User: The target is a DUF3347 domain-containing protein from Spirosoma, possibly one domain of it: MKRYPLAVVCSLVISLLSACSQHRHEADHASDSQNKAATVSLPLFTSAEPRVKDQIRDWLKVYFTVNQALINDRLAPAKSAVANLLSTTNKVVMSGLTEEQMDFYFIQSAKLKTDLLIISQSTDIEQARSGLAGVSEAMYALVKAFRVNTAPLYYQYCPMARNNQGATWLSETEELLNPYMGQLMLNCGRTQEKLN

The starting design is an 81-residue minibinder: DDEEYKRFYEDVAPFMDRYLKKDSPTADRYEEYIDLLYKVINVVPLSDEEVRELKEIKAALAEKLAALREEEAREAAEEEE

Structure prediction before any mutation:
Amino acid sequence: MKRYPLAVVCSLVISLLSACSQHRHEADHASDSQNKAATVSLPLFTSAEPRVKDQIRDWLKVYFTVNQALINDRLAPAKSAVANLLSTTNKVVMSGLTEEQMDFYFIQSAKLKTDLLIISQSTDIEQARSGLAGVSEAMYALVKAFRVNTAPLYYQYCPMARNNQGATWLSETEELLNPYMGQLMLNCGRTQEKLN
Amino acid sequence: DDEEYKRFYEDVAPFMDRYLKKDSPTADRYEEYIDLLYKVINVVPLSDEEVRELKEIKAALAEKLAALREEEAREAAEEEE
């Protein structure tokens, strides 16, 4: 395990973090006042191990169950589906991937698992919906980069989601069934991208 | 038991440590890893030692990011001359 001298790390980190924090605040402020959903760049792998694609496809099926529960404003079913999805993310197949594919797969599955844990620990539906945003982004990244889907999917966006921060989700249909607004405003959003 | 969380930690820490040793990550890549470590530290029920280790890795990545951005700023200033 690498260890850094505490005094050196603390001094350098504090100075650098202050500069980064000030720069990030200015960028975050500008980004927050603008539409952040406009720019996404993902790798598109021309081929990938079929077992990895099958694994992501299995995750995607359970992901849609989480969406359906939140569309219906049902926290307990959403947490039940999340528990199932968490179980499957611990049985990861990584053989046959290139280094680039493995790195991408790992980071996106780690993001997925972290945000699934937010949902599993949630005590109200708004906490669960905040976790769904990260889950949806990770699922989209994995599905698109590894070309997982065999039928069209719809990457949808609602600007009012999460107290007007905006959020995305994947859907099997073009019809808008919003998992963030739920029954209050099912039709909020638009299709941002169609995945063929 | 906490075996699933321990496995998650055992995967994340070595992976991020490998990226400390790479010469090629972009600023966006460093930010992505730092943000992930921030989330993991605050969400996953880890031991105090595991949290300490991830914080050390996160701090080292932040140092590399700051150095990369300072170099980019210097290069941009030189080009404007």
């Amino acid at each position: 395990m690498k260890r850094y001298p505490l005094a050196v790390v603390c001094s350098l980190v504090i100075s650098l973090l202050s500069a980064c924090s000030q720069h990030r605040h200015e960028a975050d402020h500008a980004s927050d006042s603008q539409n952040k959903a406009a720019t996404v760049s993902l790798p598109l792998f021309t081929s990938a191990e079929p077992r990895v694609k099958d694994q992501i496809r299995d995750w995607l099926k359970v992901y849609f169950t989480v969406n359906q529960a939140l569309i219906n404003d049902r926290l307990a079913p959403a947490k039940s589906a999340v528990a199932n999805l968490l179980s499957t993310t611990n049985k990861v197949v990584m053989s046959g991937l290139t280094e680039e594919q493995m790195d991408f797969y790992f980071i996106q599955s780690a993001k997925l698992k972290t945000d699934l844990l937010i949902i599993s620990q949630s005590t109200d539906i708004e906490q669960a919906r905040s976790g769904l945003a990260g889950v949806s982004e990770a699922m989209y990244a994995l599905v698109k980069a590894f070309r997982v889907n065999t039928a069209p999917l719809y990457y949808q966006y609602c600007p009012m989601a999460r107290n007007n921060q905006g959020a995305t989700w994947l859907s099997e249909t073009e019809e808008l069934l919003n998992p963030y607004m739920g029954q209050l405003m099912l039709n909020c959003g638009r299709t941002q991208e169609k995945l063929n | 038991d906490d075996e699933e969380y321990k496995r998650f930690y055992e995967d994340v820490a070595p992976f991020m440590d490998r990226y400390l040793k790479k010469d090629s990550p972009t600023a966006d890549r460093y930010e992505e890893y730092i943000d992930l470590l921030y989330k993991v530290i605050n969400v996953v029920p880890l031991s105090d030692e595991e949290v300490r280790e991830l914080k050390e890795i996160k701090a080292a990545l932040a140092e590399k990011l700051a150095a990369l951005r300072e170099e980019e700023a210097r290069e941009a200033a030189e080009e404007e001359e």

How does it sit?

Reply: Two binder helices lie against a largely helical target surface. On helix 1, Tyr5, Phe8, Val12 and Phe15 cover the target's Leu117, Ala110 and Phe106. Glu4 and Arg7 hydrogen-bond to its Asn90, while Arg18, Tyr19 and Lys22 gather at its acidic Glu99 and Asp103. On helix 2, Tyr33, Leu36 and Val43 follow the target from Ile107 to Ile118, with Glu32 and Lys39 adding salt bridges. All structures and binding changes here are computational predictions, not observations.

User: What happens with Glu4 to Tyr, Tyr5 to Trp and Phe8 to Ile in the binder?

Reply: They are predicted to destabilize the complex greatly. These helix 1 residues meet the target's Asn90, Leu117, Ala110 and Lys113, and the candidate has no reliable placement. Two side chains grow and one shrinks, so blame cannot be assigned.

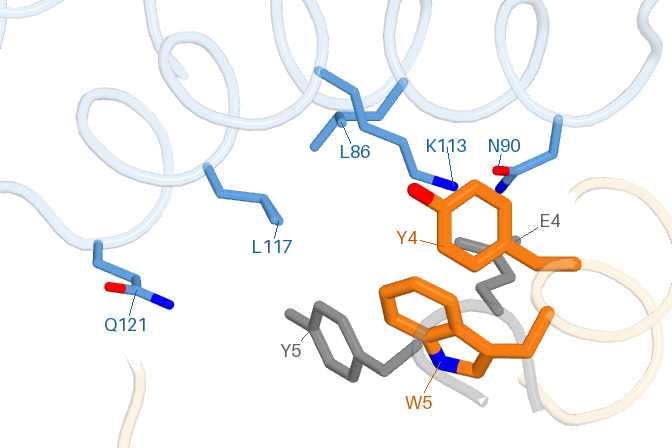
Glu4 to Tyr and Tyr5 to Trp near target Asn90, Lys113 and Leu117, with old side chains gray, new ones orange and target residues blue. Throughout, dashed lines are the polar contacts of just the one model drawn; a bond that most other predictions lack is treated as absent in the text.

User: And Val43 to Ile?

Reply: The calculation rates it about even, so Val stays. On helix 2, Val43 touches the target's Thr114 and Ile118; Ile keeps only Ile118 as the pose shifts. The extra carbon seems tolerated without adding anything.

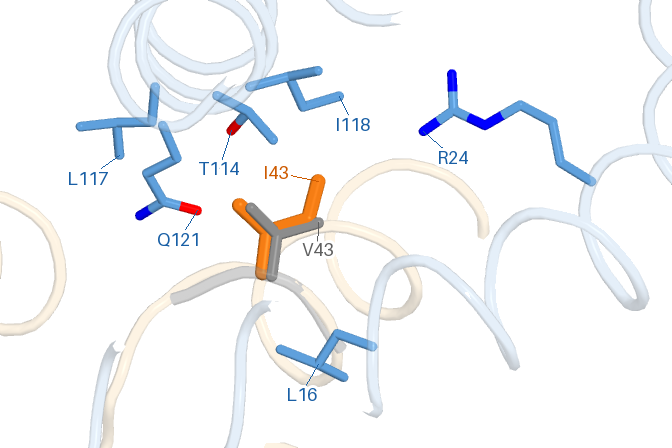
Val43 to Ile beside target Thr114, Leu117 and Ile118.

User: What about Phe8 to Gln?

Reply: That is a large predicted loss, with no dependable pose. Phe8 rests on the target's Ala110 and Lys113, and a polar amide probably cannot replace a broad ring there. The earlier Ile8 candidate also lacks that ring.

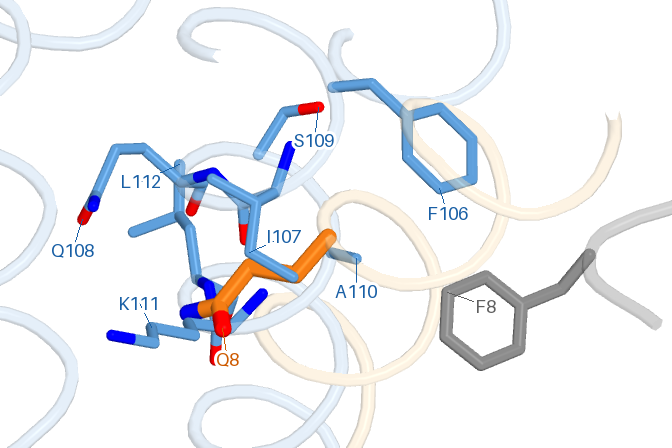
Phe8 to Gln near target Phe106, Ile107 and Ala110.

User: Tyr5 to Leu, Leu36 to Ser and Lys39 to His?

Reply: The set is strongly disfavored by the calculation, and its docking is uncertain. Originally Tyr5 touches the target's Leu117, Leu36 covers Ile107, Ala110 and Lys111, and Lys39 pairs with Asp115. Ser offers little nonpolar surface and His is mostly neutral, though neither effect is isolated.

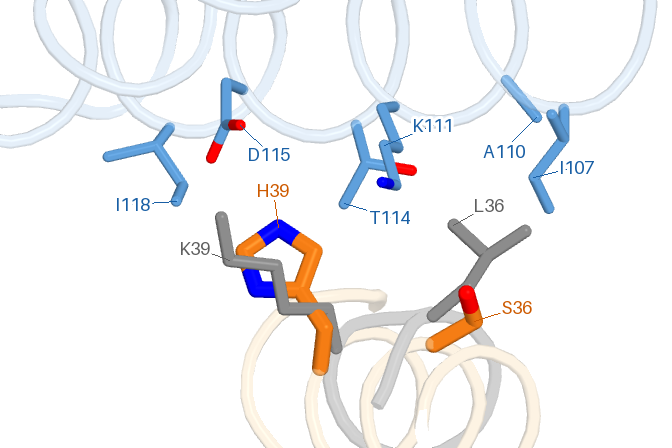
Leu36 to Ser and Lys39 to His near target Ile107, Lys111 and Asp115.

User: How do Leu20 to Ile, Lys21 to Glu and Glu49 to Ala fare?

Reply: They are far inferior by the score, with no trustworthy pose. None of the original residues, on helices 1 and 3, steadily touches the target, so contacts do not explain this.

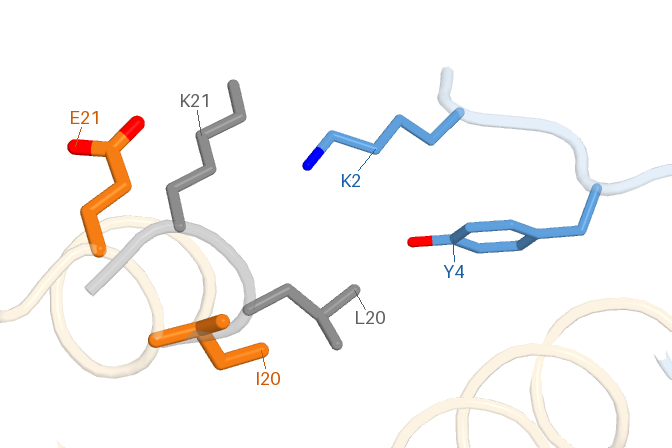
Leu20 to Ile and Lys21 to Glu with target Lys2 and Tyr4.

User: What does Tyr19 to Arg do?

Reply: It is predicted to stabilize the complex, and this becomes the working design. On helix 1, Tyr19 packs against and hydrogen-bonds to the target's Asp103; Arg forms a salt bridge instead, plausibly a better match for an acidic patch. The pose shifts, bringing binder Phe15 onto target Ile107, while Arg18 and Lys22 release Asp103 and Glu4 releases Asn90.

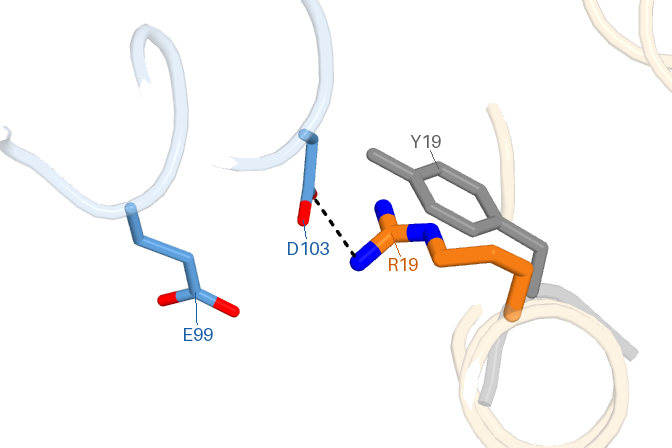
Tyr19 to Arg with target Glu99 and Asp103.

User: And Tyr33 to Phe?

Reply: The predicted loss is large, and the binder has no settled position. Tyr33, on helix 2, lies against the target's Ile107. Phe removes only the hydroxyl and could in principle pack similarly, so that contact leaves the result unexplained.

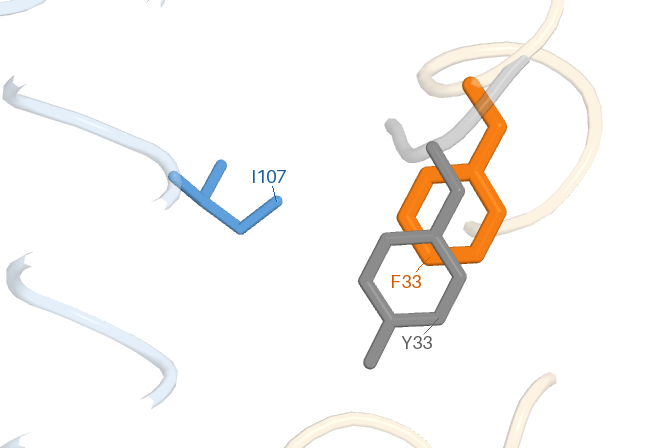
Tyr33 to Phe beside target Ile107.

User: What about Tyr5 to Asn, Pro14 to Ala and Arg18 to Phe?

Reply: Together they give a large predicted gain and enter the working design. Position 5 only grazes the target's Leu117 before and after, and positions 14 and 18 have no steady contact. The pose adjusts and binder Glu4 regains target Asn90. Replacing proline may make helix 1 more regular, but no single mutation can take credit.

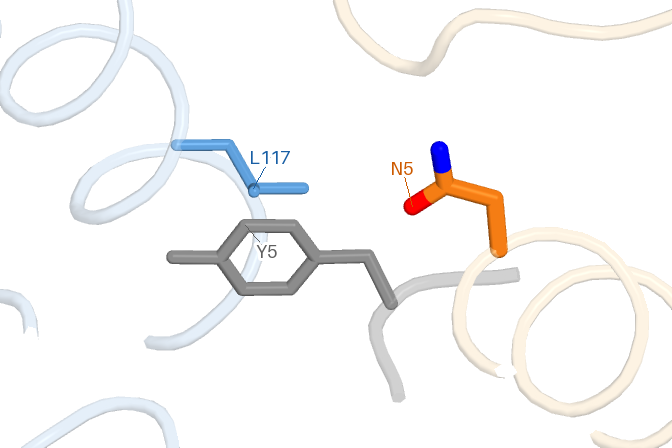
Tyr5 to Asn near target Leu117.

User: How does Tyr33 to Phe behave in this background?

Reply: It is heavily disfavored by the calculation. Tyr33 now hydrogen-bonds to the target's Asp103 as well as touching Ile107, whereas Phe holds neither and the binder docks differently. The hydroxyl may help position helix 2, although the earlier loss comes without that bond.

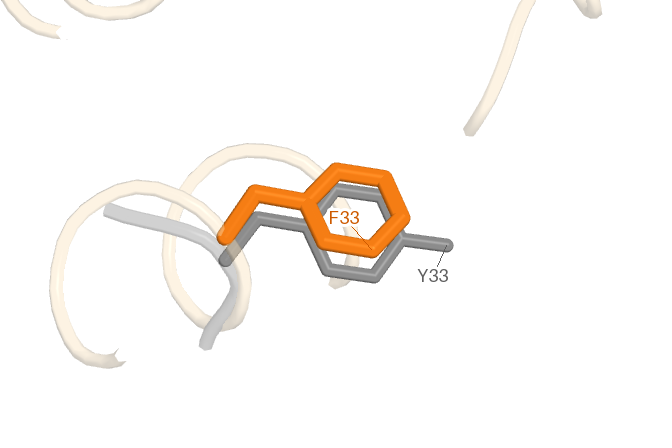
Tyr33 to Phe, with no target residue close enough to draw.

User: Glu32 to Leu, Leu36 to Met and Arg69 to Ile?

Reply: This candidate is inferior by the score. Glu32 only brushes the target's Gln108 and Lys111, while Leu reaches Ile107. Met36 keeps Ala110 and trades Lys111 for Phe106 and Ile107. Position 69, on helix 3, stays out of contact. In the shifted pose, binder Tyr33 packs against Asp103 and Asp35 pairs with Lys111, but Glu4 and Val43 lose hydrogen bonds to Asn90 and Gln121. Added nonpolar contact apparently does not guarantee a better fit.

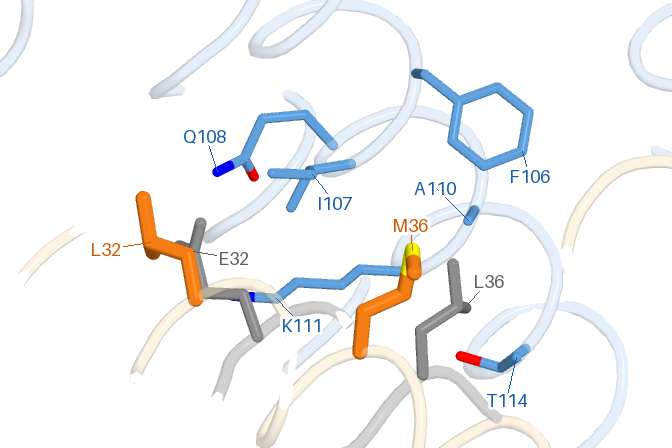
Glu32 to Leu and Leu36 to Met near target Phe106, Ile107 and Lys111.

User: What happens with Val43 to Asp?

Reply: It is predicted to destabilize the complex. Val43 now sits against the target's Thr114, Leu117 and Ile118, its backbone bonded to Gln121. Asp retains Thr114 and Ile118 but approaches the like-charged Asp115. Binder Phe8, Val44 and Pro45 gain contacts as the pose moves, while Asp11 and Phe15 lose Phe106 and Ile107. Repulsion and a charge on a greasy patch are likely costs, consistent with Ile being tolerated.

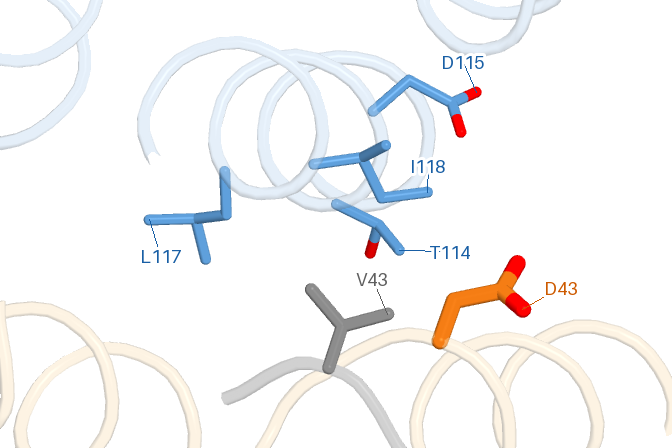
Val43 to Asp among target Thr114, Asp115, Leu117 and Ile118.

User: Lys22 to Pro, Arg29 to Leu and Glu31 to Gln?

Reply: The calculation strongly disfavors them, and the binding arrangement changes. Only Arg29, on helix 2, has a steady contact, a salt bridge to the target's Asp103 that Leu cannot make. That loss may matter, but so may a proline at the end of helix 1.

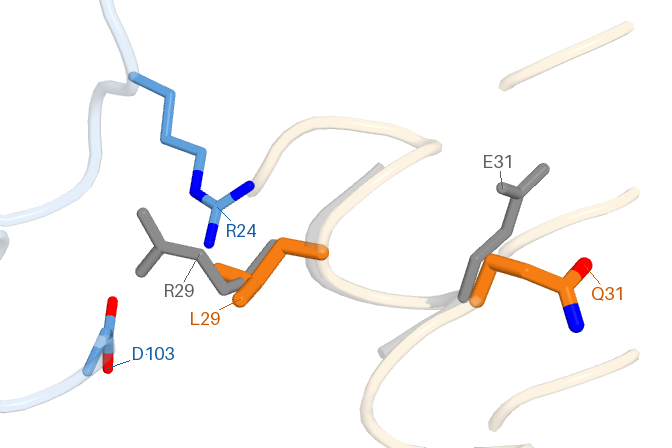
Arg29 to Leu and Glu31 to Gln with target Arg24 and Asp103.

User: And Lys22 to Ala, Asp28 to Gln and Glu31 to Asp?

Reply: A large loss is predicted, with no reliable docking. These positions flank the loop between helices 1 and 2 and have no steady target partners, so the cause is unclear.

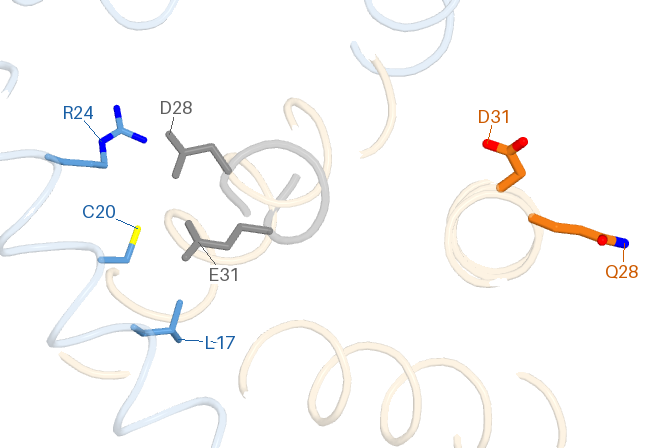
Asp28 to Gln and Glu31 to Asp with target Leu17, Cys20 and Arg24.

User: What about Ala59 to Ile?

Reply: The predicted stability is essentially unchanged, so Ala stays. The pose moves somewhat, but neither side chain engages the target steadily from helix 3, which may be why the added bulk matters little.

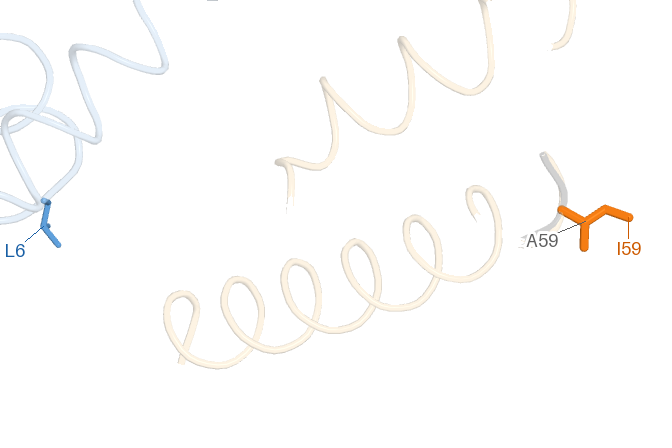
Ala59 to Ile with target Leu6.

User: Asp28 to Leu, Val43 to Met and Glu56 to Arg?

Reply: They are predicted to destabilize the complex severely, leaving the pose uncertain. Only Val43 has steady target contacts, from Thr114 to Gln121. The longer Met might fit poorly where compact Val and Ile serve, but the other mutations could equally be responsible.

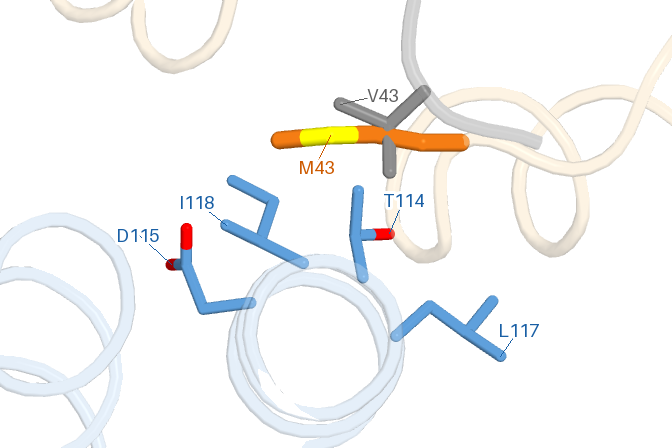
Val43 to Met near target Thr114, Leu117 and Ile118.

User: How do Tyr33 to Lys, Val40 to Thr and Ala67 to Phe compare?

Reply: By the score they are far inferior, and no pose is convincing. Tyr33 engages the target's Asp103 and Ile107, Val40 skims Thr114, and Ala67 has no steady partner. Lys could complement Asp103 but lacks both ring and hydroxyl; its share of the loss is unknown.

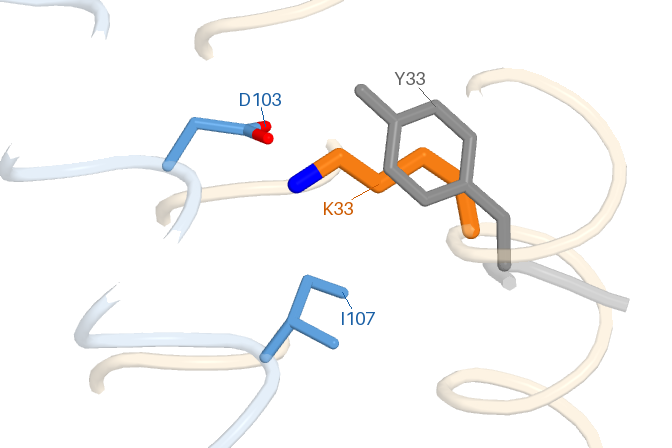
Tyr33 to Lys near target Asp103 and Ile107.

User: Asp1 to Ser, Asp23 to Gly and Ser24 to Pro?

Reply: These are favored by the calculation and join the working design. None of these positions, at the N-terminus and in the loop after helix 1, steadily contacts the target before or after. With a shift in pose, however, binder Pro25 and Tyr33 pack against target Asp103. Gly and Pro may reshape the turn, and shedding negative charge may suit the acidic patch, but the contributions cannot be separated.

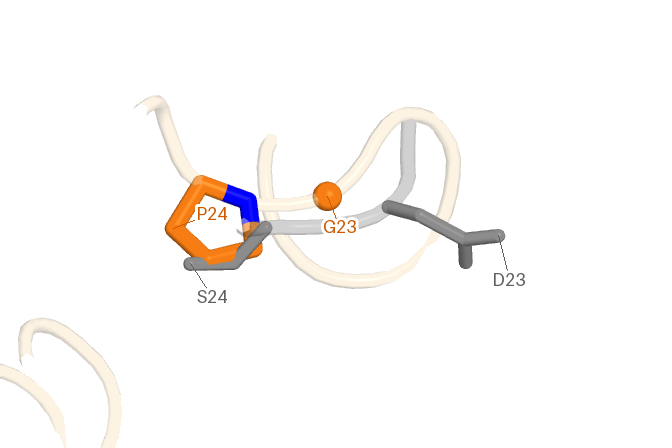
Asp23 to Gly and Ser24 to Pro, with no target residue close enough to draw.

User: And Tyr33 to Phe alongside that loop?

Reply: It again brings a large predicted loss. Tyr33 hydrogen-bonds to the target's Asp103 and packs against both it and Ile107; Phe keeps none of this, and the binder sits differently. The same result across backgrounds points to the hydroxyl.

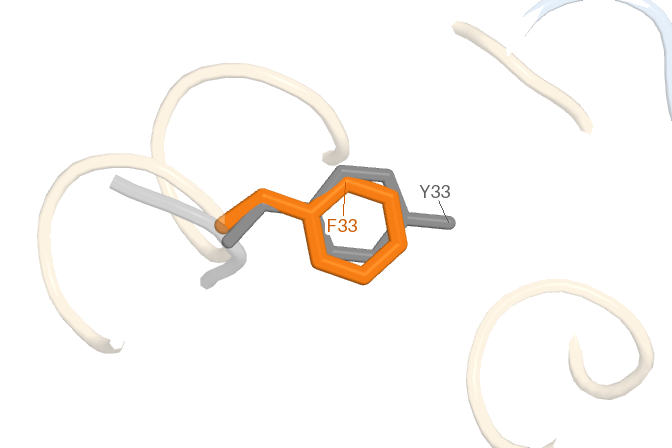
Tyr33 to Phe, with no target residue within drawing range.

User: Which design is best overall?

Reply: The one carrying Asp1 to Ser, Tyr5 to Asn, Pro14 to Ala, Arg18 to Phe, Tyr19 to Arg, Asp23 to Gly and Ser24 to Pro. It is far superior to the start by the score, with a confidently predicted interface.

Its sequence is: SDEENKRFYEDVAAFMDFRLKKGPPTADRYEEYIDLLYKVINVVPLSDEEVRELKEIKAALAEKLAALREEEAREAAEEEE

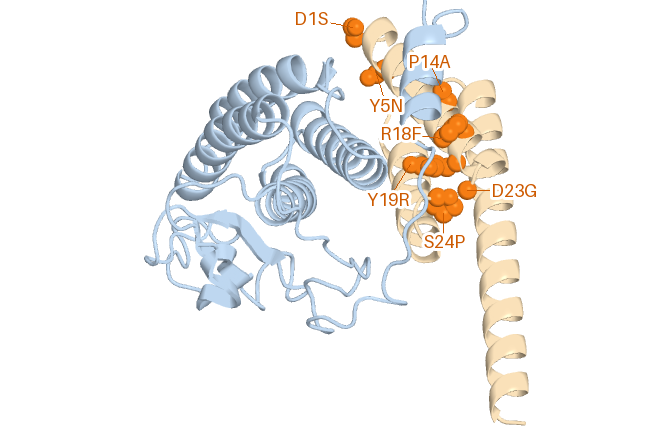
The whole final complex, with the target pale blue, the binder pale orange and side chains that differ from the start as orange spheres.

User: What does this target want from a binder?

Reply: The predictions favor positive charge at the target's acidic patch: binder Arg19 pairs with Glu99 and Asp103, and Arg29 with Asp103, with Pro25 packed alongside. They favor Tyr at 33, bridging Asp103 and Ile107.

Along the target's nonpolar stripe, they favor an aromatic Phe8 over Ala110 and Lys113, and a compact hydrophobic residue at 43 against Thr114, Leu117 and Ile118. Binder Phe15 and Leu36 fill the middle, though neither is varied alone. At the edges, binder Glu4, Glu32 and Lys39 meet target Asn90, Lys111 and Asp115.

The calculation disfavors removing the Tyr33 hydroxyl, putting polar Gln at 8, or placing an acid at 43 near Asp115. It also suggests care with binder residues that make no steady contact, especially around the first loop, where grouped mutations bring both predicted gains and large predicted losses.